# Mutating a minibinder against a Hyphomicrobiales cupredoxin family protein

Target, a cupredoxin family protein: MSYFKNSAILALVLAMPLGLARGSEEQGHHGQDESSANGIPGDMNKPSRLVAVSMREGDGKMLFVPDAVTVAKGEQIHFQLRNDGELEHEFVLGTAEEFAEHAEKMKAPDTMHRGPNAVLLGPKASGDLVWKFTTPGDFEFACLIPGHLEAGMKGKVVVK

Starting binder: DDDDEEYERMYDRMREFFKRYIGFDDDEEFDRFYRRMGFGDNREYFRRYFRRMMRIFGRRIFRR

Predicted complex (target, then binder):
């Protein structure tokens, strides 16, 4: 069950009555139902606040800039992501528990979520993630490529 | 040749680092990661990755 907590906690089934976009065939940009404890994919017809995030390798670490974001419950954020580094990085929204479980999954065949809560960017590439934060709490974002989280590549999202 | 031998040493060091400090279970797990990252198709990217990892973690390990 340890590896399936995310899947079971994917009780995000609760997120959609029919899984419109549900279950489905979201692609392009991440229209899947991996709504986590912190929210759901954004509604493009609603306003969003832009937050630019740079991904980098720094002296002695890897990092996001900024590495903290405060969000109001129900607020929709447009993360404008830029990989300013020389390595591939990802931006994954989630919880510390989900990230610990993800690290275990890297030991198995890669079945990582390609959900709407994640973006993978090669060096110098840009991308976007629009997310609506529905649940107050302390959440995180991270790069889960092996070694990168250990190099410090995570940030906080505080939803109030 | 010398470049190939140097590359193999980088590969071996990275594999041992991942087993010891990142928590990979065995050589096969690293070999899968190596392929998943596309390193086999871009040796310069692997060298760049290796140098960055050693810069970040080599200090912590060697300077204790």
């Amino acid at each position: 069950m340890s590896y399936f907590k995310n899947s079971a906690i994917l009780a995000l089934v609760l997120a959609m009555p029919l899984g419109l976009a549900r279950g489905s065939e979201e692609q392009g940009h991440h229209g899947q139902d991996e709504s986590s404890a912190n929210g759901i994919p954004g509604d493009m017809n609603k306003p969003s606040r832009l937050v630019a995030v740079s991904m980098r390798e720094g002296d002695g670490k890897m990092l996001f800039v900024p590495d903290a974001v405060t969000v109001a419950k129900g607020e929709q954020i447009h993360f404008q992501l830029r990989n300013d580094g020389e390595l591939e990085h990802e931006f994954v929204l989630g919880t510390a528990e989900e990230f610990a479980e993800h690290a275990e999954k890297m030991k198995a065949p890669d079945t990582m979520h390609r959900g709407p809560n994640a973006v993978l960017l090669g060096p110098k590439a840009s991308g976007d993630l629009v997310w609506k934060f529905t649940t107050p709490g302390d959440f995180e974002f991270a790069c889960l490529i092996p070694g990168h989280l250990e190099a410090g590549m995570k940030g906080k999202v505080v939803v109030k | 040749d010398d470049d190939d031998e140097e590359y193999e040493r980088m590969y071996d060091r990275m594999r041992e680092f991942f087993k010891r400090y990142i928590g990979f279970d065995d050589d096969e797990e690293f070999d899968r990661f190596y392929r998943r990252m596309g390193f086999g198709d871009n040796r310069e990217y692997f060298r760049r990755y290796f140098r960055r990892m050693m810069r970040i973690f080599g200090r912590r390990i060697f300077r204790r």

All structures here are predicted, and binding outcomes are computed from their interfaces rather than measured.

## Round 1

Q: In the binder's loops, Phe24 rests on target Pro146 and Arg59 forms a salt bridge with target Asp59. Is the F24L/R59Q variant predicted to bind worse?

A: Yes, worse, so the starting design remains the incumbent. Leu24 only grazes target Met106 and Gln59 has no steady partner. Either lost contact could be responsible.

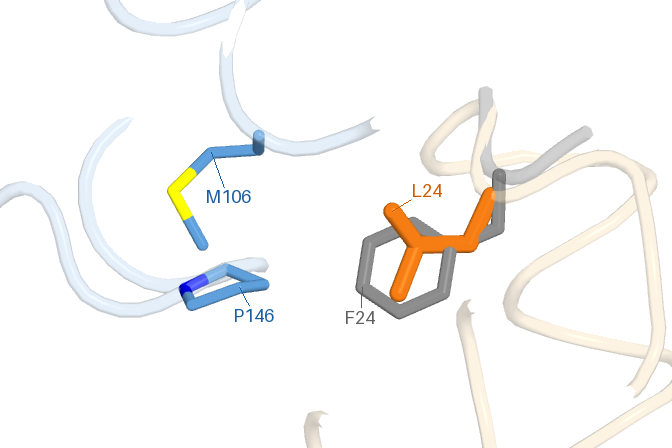
F24L overlaid near target Met106 and Pro146, with the old side chain gray, the new orange and target residues blue. Each close-up shows one of several predicted models, with close polar atoms joined by dashes; the text follows the consensus of the predictions, so the two can differ.

## Round 2

Q: Binder Phe18 (helix 1) touches target Pro146, and Met53 (helix 3) touches target Gly147. What happens to predicted affinity with F18Y and M53F?

A: Predicted affinity rises, making this the incumbent. Tyr18 keeps its packing and hydrogen-bonds to Pro146's backbone, while Phe53 also reaches target Met62. Both additions may help.

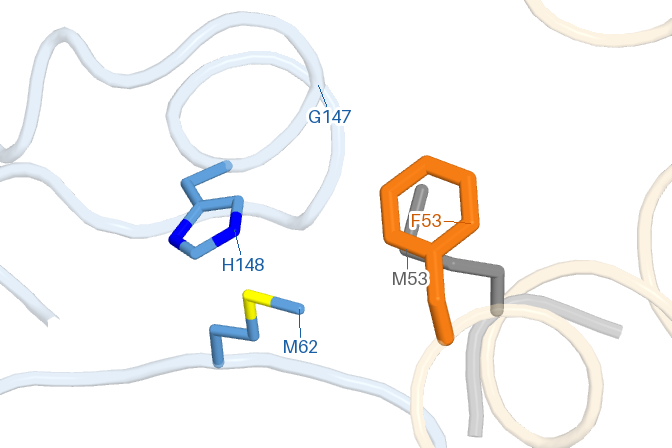
M53F beside target Met62, Gly147 and His148.

## Round 3

Q: Binder Arg32 (helix 2) grazes target Lys107, while Arg52 (helix 3) touches target Leu87 and salt-bridges Glu86. Would R32K/R52Q be expected to bind less well than the incumbent?

A: No, comparable binding is predicted, and the incumbent stays. Lys32 brushes target Pro109, and Gln52 meets target Glu57 and Leu87. The salt bridge seems dispensable.

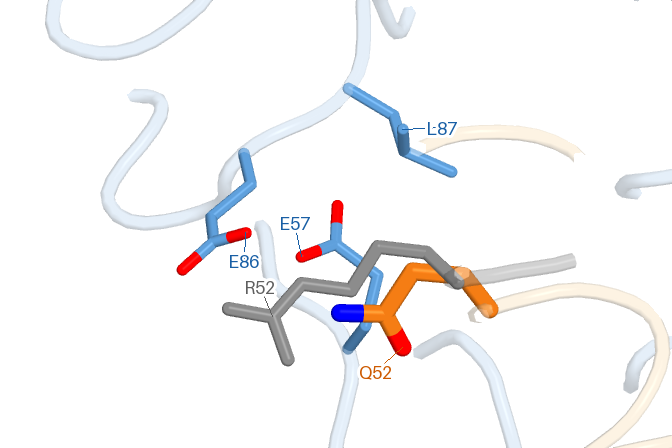
R52Q beside target Glu57, Glu86 and Leu87.

## Round 4

Q: Binder Glu29 (helix 2) lies against target Lys107, and Arg48 (helix 3) against target Glu86. Is modelled binding preserved with E29D/R48F?

A: No, predicted binding is greatly reduced, and no reliable pose emerges. Aspartate may weaken the helix, or phenylalanine may suit its acidic neighbour poorly.

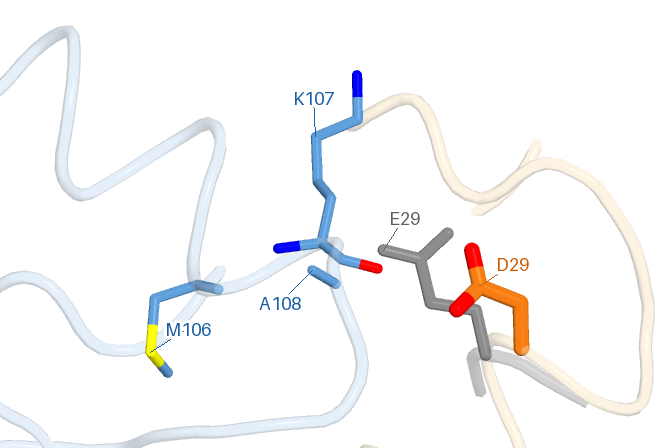
E29D, laid onto the earlier pose, near target Met106, Lys107 and Ala108.

## Round 5

Q: In binder helix 3, Tyr45 touches target Leu87 and hydrogen-bonds to Glu88's backbone, while Phe53 covers target Met62 and Gly147. Does Y45K/F53Y gain or lose computed affinity?

A: It loses much of its predicted affinity. Lys45 merely skims Glu88, although Tyr53 adds contact with target His148 and a hydrogen bond to Gly147's backbone. Losing the Tyr45 ring may outweigh those gains.

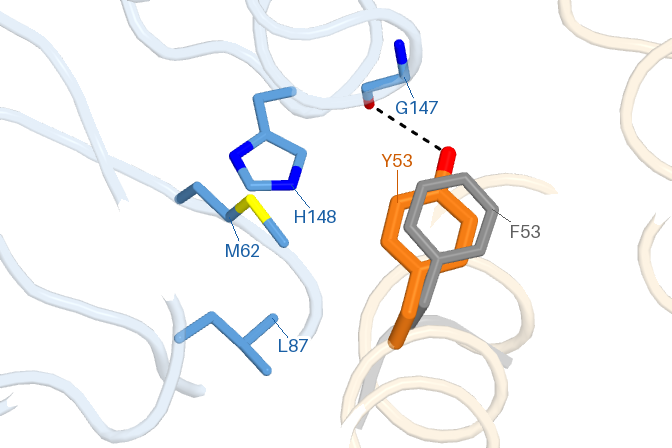
F53Y among target Met62, Leu87, Gly147 and His148.

## Round 6

Q: In binder helix 3, Tyr49 touches target Leu87 and hydrogen-bonds to His148, while Phe57 covers target Glu150 and Ala151. How does modelled binding shift, if at all, with Y49L/F57L?

A: Predicted binding shifts sharply downward, with no dependable pose. Leucine cannot supply the hydrogen bond and may underfill both sites.

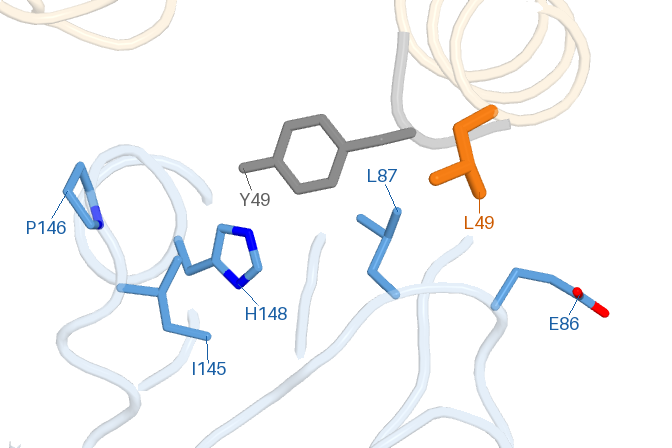
Y49L near target Leu87, Pro146 and His148.

## Round 7

Q: Binder Phe24 contacts target Pro146, and Arg36 (helix 2) contacts target Met112. Is F24M/R36L expected to bind worse?

A: Yes, it is predicted to. Met24 touches target Ala108 and Pro146, and Leu36 meets target Asp110 and Thr111. Binder Ile22 and Tyr45 lose their packing against target Pro146 and Leu87 respectively, which may explain the decline.

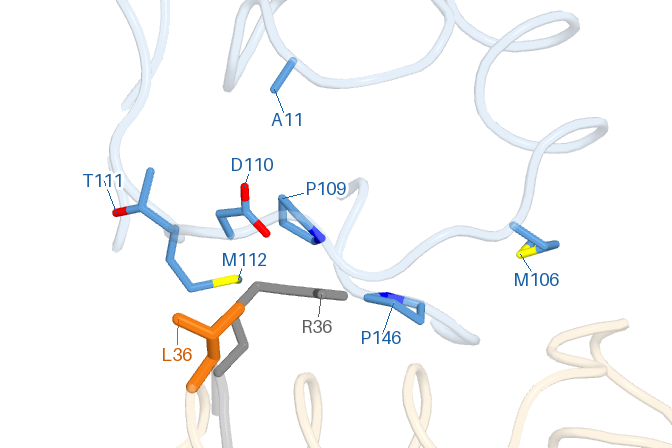
R36L near target Asp110, Thr111 and Met112.

## Round 8

Q: Binder Tyr45 and Tyr49 both touch target Leu87 and hydrogen-bond to target Glu88 and His148 respectively. What happens to computed affinity with Y45M and Y49W?

A: Predicted affinity falls steeply, and the binder's placement becomes uncertain. Both hydroxyls are gone, and tryptophan may be too bulky.

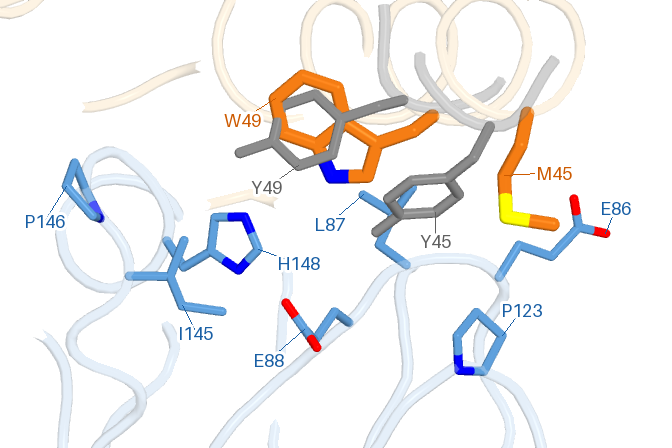
Y45M and Y49W, laid onto the earlier pose, near target Leu87, Glu88 and His148.

## Round 9

Q: Binder Phe24 and Phe33 (helix 2) share target Pro146, and Phe33 also touches target Ile145. Would F24W/F33Y be expected to bind less well than the incumbent?

A: Yes, it is predicted to bind far less well, without a trustworthy pose. This nonpolar patch may not accept larger, more polar rings.

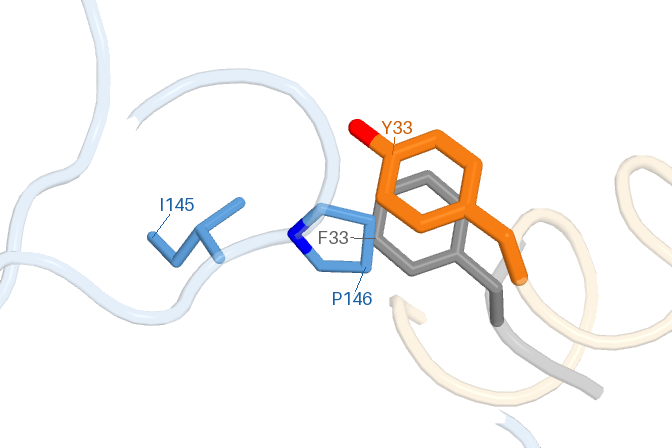
F33Y beside target Ile145 and Pro146.

## Round 10

Q: Binder Met14 (helix 1) and Arg55 (helix 3) make no lasting target contact. Is modelled binding preserved with M14L/R55N?

A: Predicted binding is preserved and improved, and both mutations join the incumbent. Neither new residue engages the target, so their contacts offer no explanation. The effect may be indirect, as binder Arg60 gains a hydrogen bond to target Glu150's backbone.

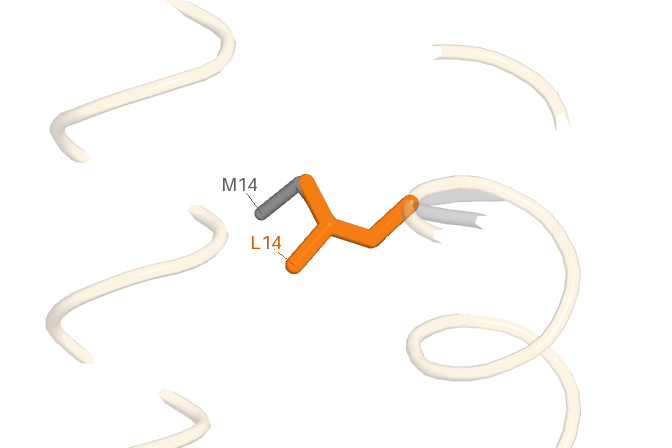
M14L, with no target residue close enough to draw.

## Round 11

Q: Binder Tyr18 hydrogen-bonds to target Pro146, while Arg52 now touches target Leu87 and holds Glu57 by a salt bridge and a backbone hydrogen bond. Does Y18M/R52Y gain or lose computed affinity?

A: It loses predicted affinity. Met18 still touches Pro146, and Tyr52 lies against target Glu86 and Leu87. The polar bonds vanish at both positions, a plausible cause.

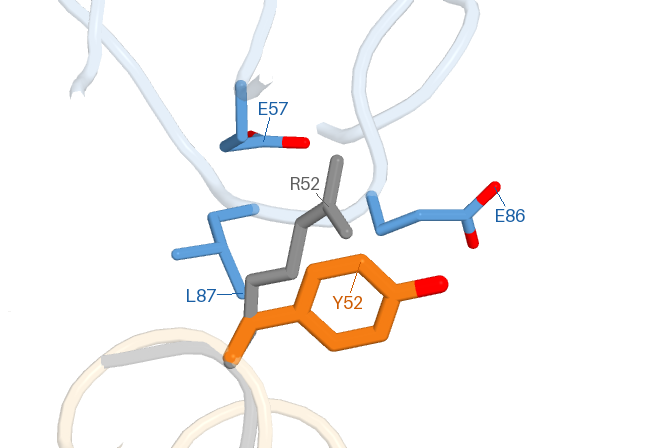
R52Y overlaid near target Glu57, Glu86 and Leu87.

## Round 12

Q: Binder Tyr49 hydrogen-bonds to target His148, and Ile56 (helix 3) nestles against target Glu57, Gly60, Lys61 and Met62. How does modelled binding shift, if at all, with Y49F/I56L?

A: Predicted binding shifts far downward, leaving no convincing pose. The missing hydroxyl is one suspect, and leucine's different branching is another.

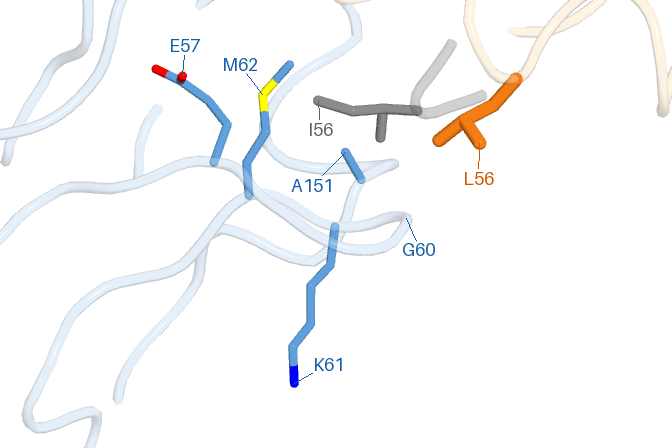
I56L, laid onto the earlier pose, near target Glu57, Gly60, Lys61 and Met62.

## Round 13

Q: Binder Glu29 now only brushes target Lys107, as Arg48 does target Glu86 and Leu87. Is E29P/R48K expected to bind worse?

A: Yes, the prediction is worse. Those light contacts persist, but binder Tyr45 and Tyr49 lose packing against target Leu87 and His148 respectively. Proline may distort helix 2 and unsettle the fit.

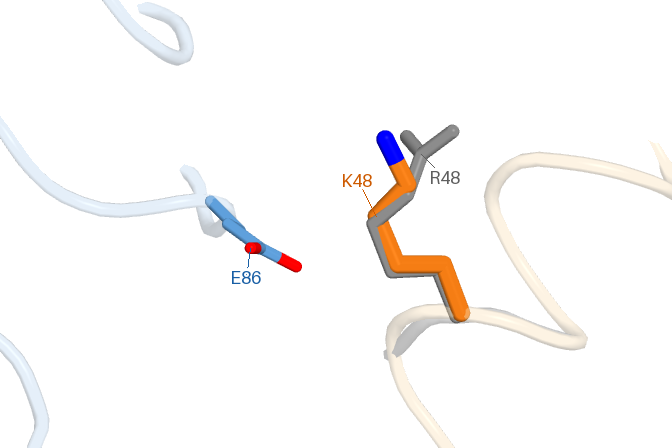
R48K beside target Glu86.

## Round 14

Q: Binder Arg48 skims target Glu86 and Leu87, while Arg52 bonds to target Glu57 and touches Leu87. What happens to computed affinity with R48K and R52I?

A: Predicted affinity rises, giving a new incumbent. Lys48 salt-bridges Glu86, and Ile52 fits against Glu57, Glu86 and Leu87. Since R48K also appears in round 13, its partner mutation seems to matter: isoleucine may supply nonpolar packing while lysine pairs with the acid.

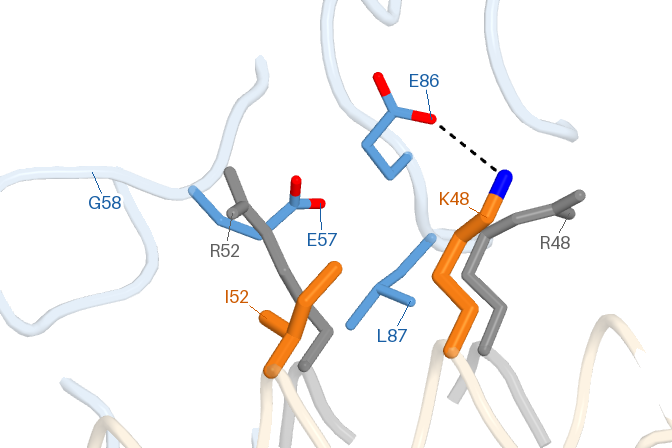
R48K and R52I near target Glu57, Glu86 and Leu87.

## Round 15

Q: Binder Tyr18 and Phe24 both press on target Pro146, with Tyr18 bonding to its backbone. Would Y18M/F24H be expected to bind less well than the incumbent?

A: Yes, it is predicted to bind less well. Met18 packs without the hydrogen bond, and His24 hardly reaches Pro146. The proline appears to favor tyrosine and phenylalanine rings.

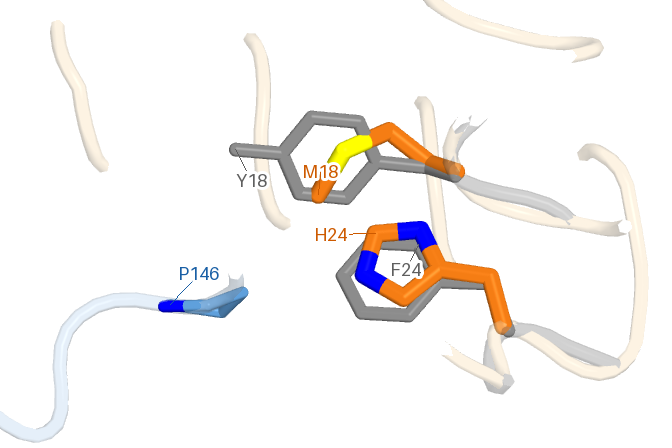
Y18M and F24H overlaid near target Pro146.

## Round 16

Q: Binder Ile22 (helix 1) touches target Pro146, Gly147 and Glu150, while Glu29 now hydrogen-bonds to target Lys107's backbone. Is modelled binding preserved with I22L/E29M?

A: Yes, predicted binding is essentially preserved, and the incumbent stays. Leu22 retains Gly147 and Glu150, and Met29 leans on Lys107 without the hydrogen bond, suggesting some tolerance at both positions.

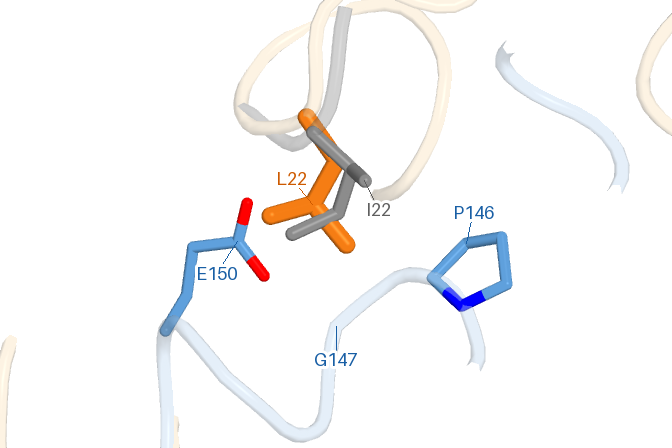
I22L beside target Pro146, Gly147 and Glu150.

## Round 17

Q: Binder Phe53 covers target Gly147, and Phe57 covers target Glu150 and Ala151. Does F53E/F57V gain or lose computed affinity?

A: It is predicted to lose heavily, and no clear pose emerges. Burying glutamate is probably costly, and valine may be too short.

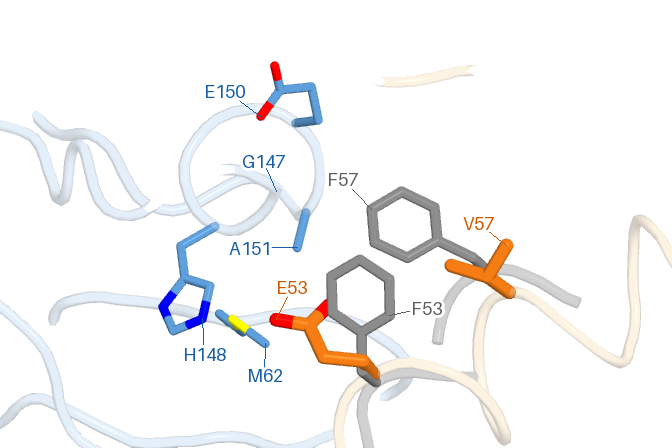
F53E and F57V, laid onto the earlier pose, near target Gly147, Glu150 and Ala151.

## Round 18

Q: Binder Met37 (helix 2) touches target Ile145, while Tyr45 engages target Leu87 and Glu88's backbone. How does modelled binding shift, if at all, with M37F/Y45R?

A: Predicted binding shifts downward. Phe37 touches Ile145 and Glu88, and Arg45 salt-bridges Glu88. That charge pair may not replace tyrosine's packing and backbone bond.

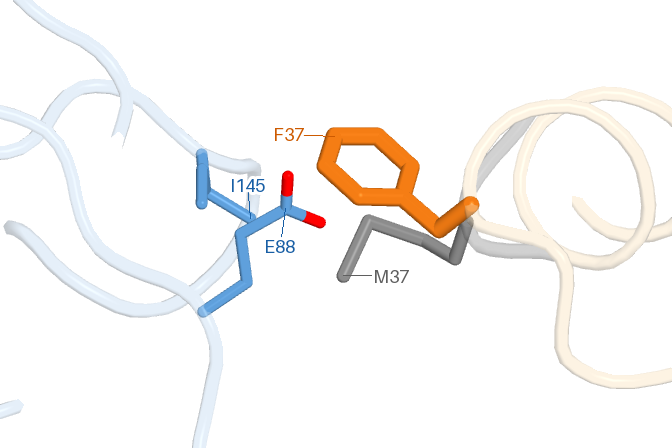
M37F beside target Glu88 and Ile145.

## Round 19

Q: Binder Tyr18 and Phe33 both contact target Pro146, with Tyr18 also hydrogen-bonded to it. Is Y18R/F33L expected to bind worse?

A: Yes, it is predicted to bind far worse. Leu33 keeps its contact, but Arg18 only grazes target Met106, Pro146 and Gly147. Binder Ile22 loses packing there, and binder Asp25 loses its salt bridge to target Lys107. Removing two rings may loosen the whole cluster.

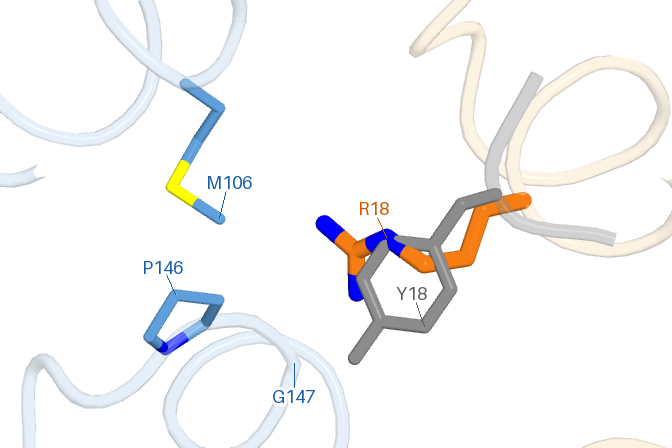
Y18R overlaid near target Met106, Pro146 and Gly147.

## What this target wants

The best design comes from round 14, carries M14L, F18Y, R48K, R52I, M53F and R55N, and is predicted to bind far better than the start.

Final binder: DDDDEEYERMYDRLREFYKRYIGFDDDEEFDRFYRRMGFGDNREYFRKYFRIFMNIFGRRIFRR

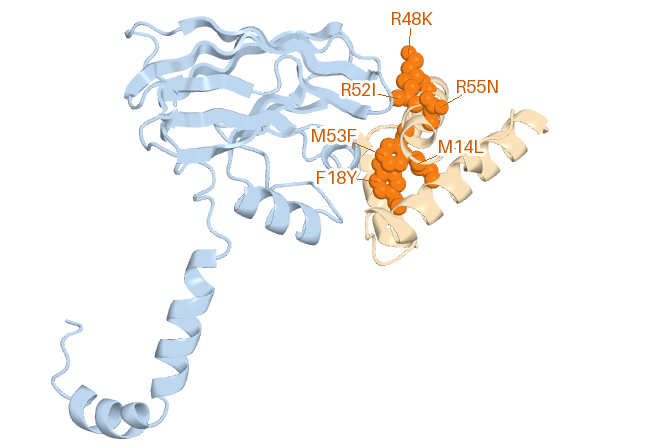
The final complex, with the target pale blue, the binder pale orange and the mutated side chains as orange spheres.

Because mutations come in pairs, preferences at single positions are inferences. The predictions favor aromatic cover over the target's Pro146 to Ala151 stretch, supplied by binder Tyr18, Phe24, Phe33, Phe53 and Phe57. They also favor tyrosines that both pack and hydrogen-bond: binder Tyr18 and Tyr45 reach the backbones of target Pro146 and Glu88, and binder Tyr49 reaches target His148. Nearby, binder Lys48 suits the acidic target Glu86, while binder Ile52 and Ile56 offer nonpolar surfaces to target Leu87 and Met62.

Binder positions 22, 29 and 32 accept some change. The predictions argue against replacing the interface aromatics, putting charges at binder positions 18, 45 or 53, and placing proline or aspartate at helical position 29.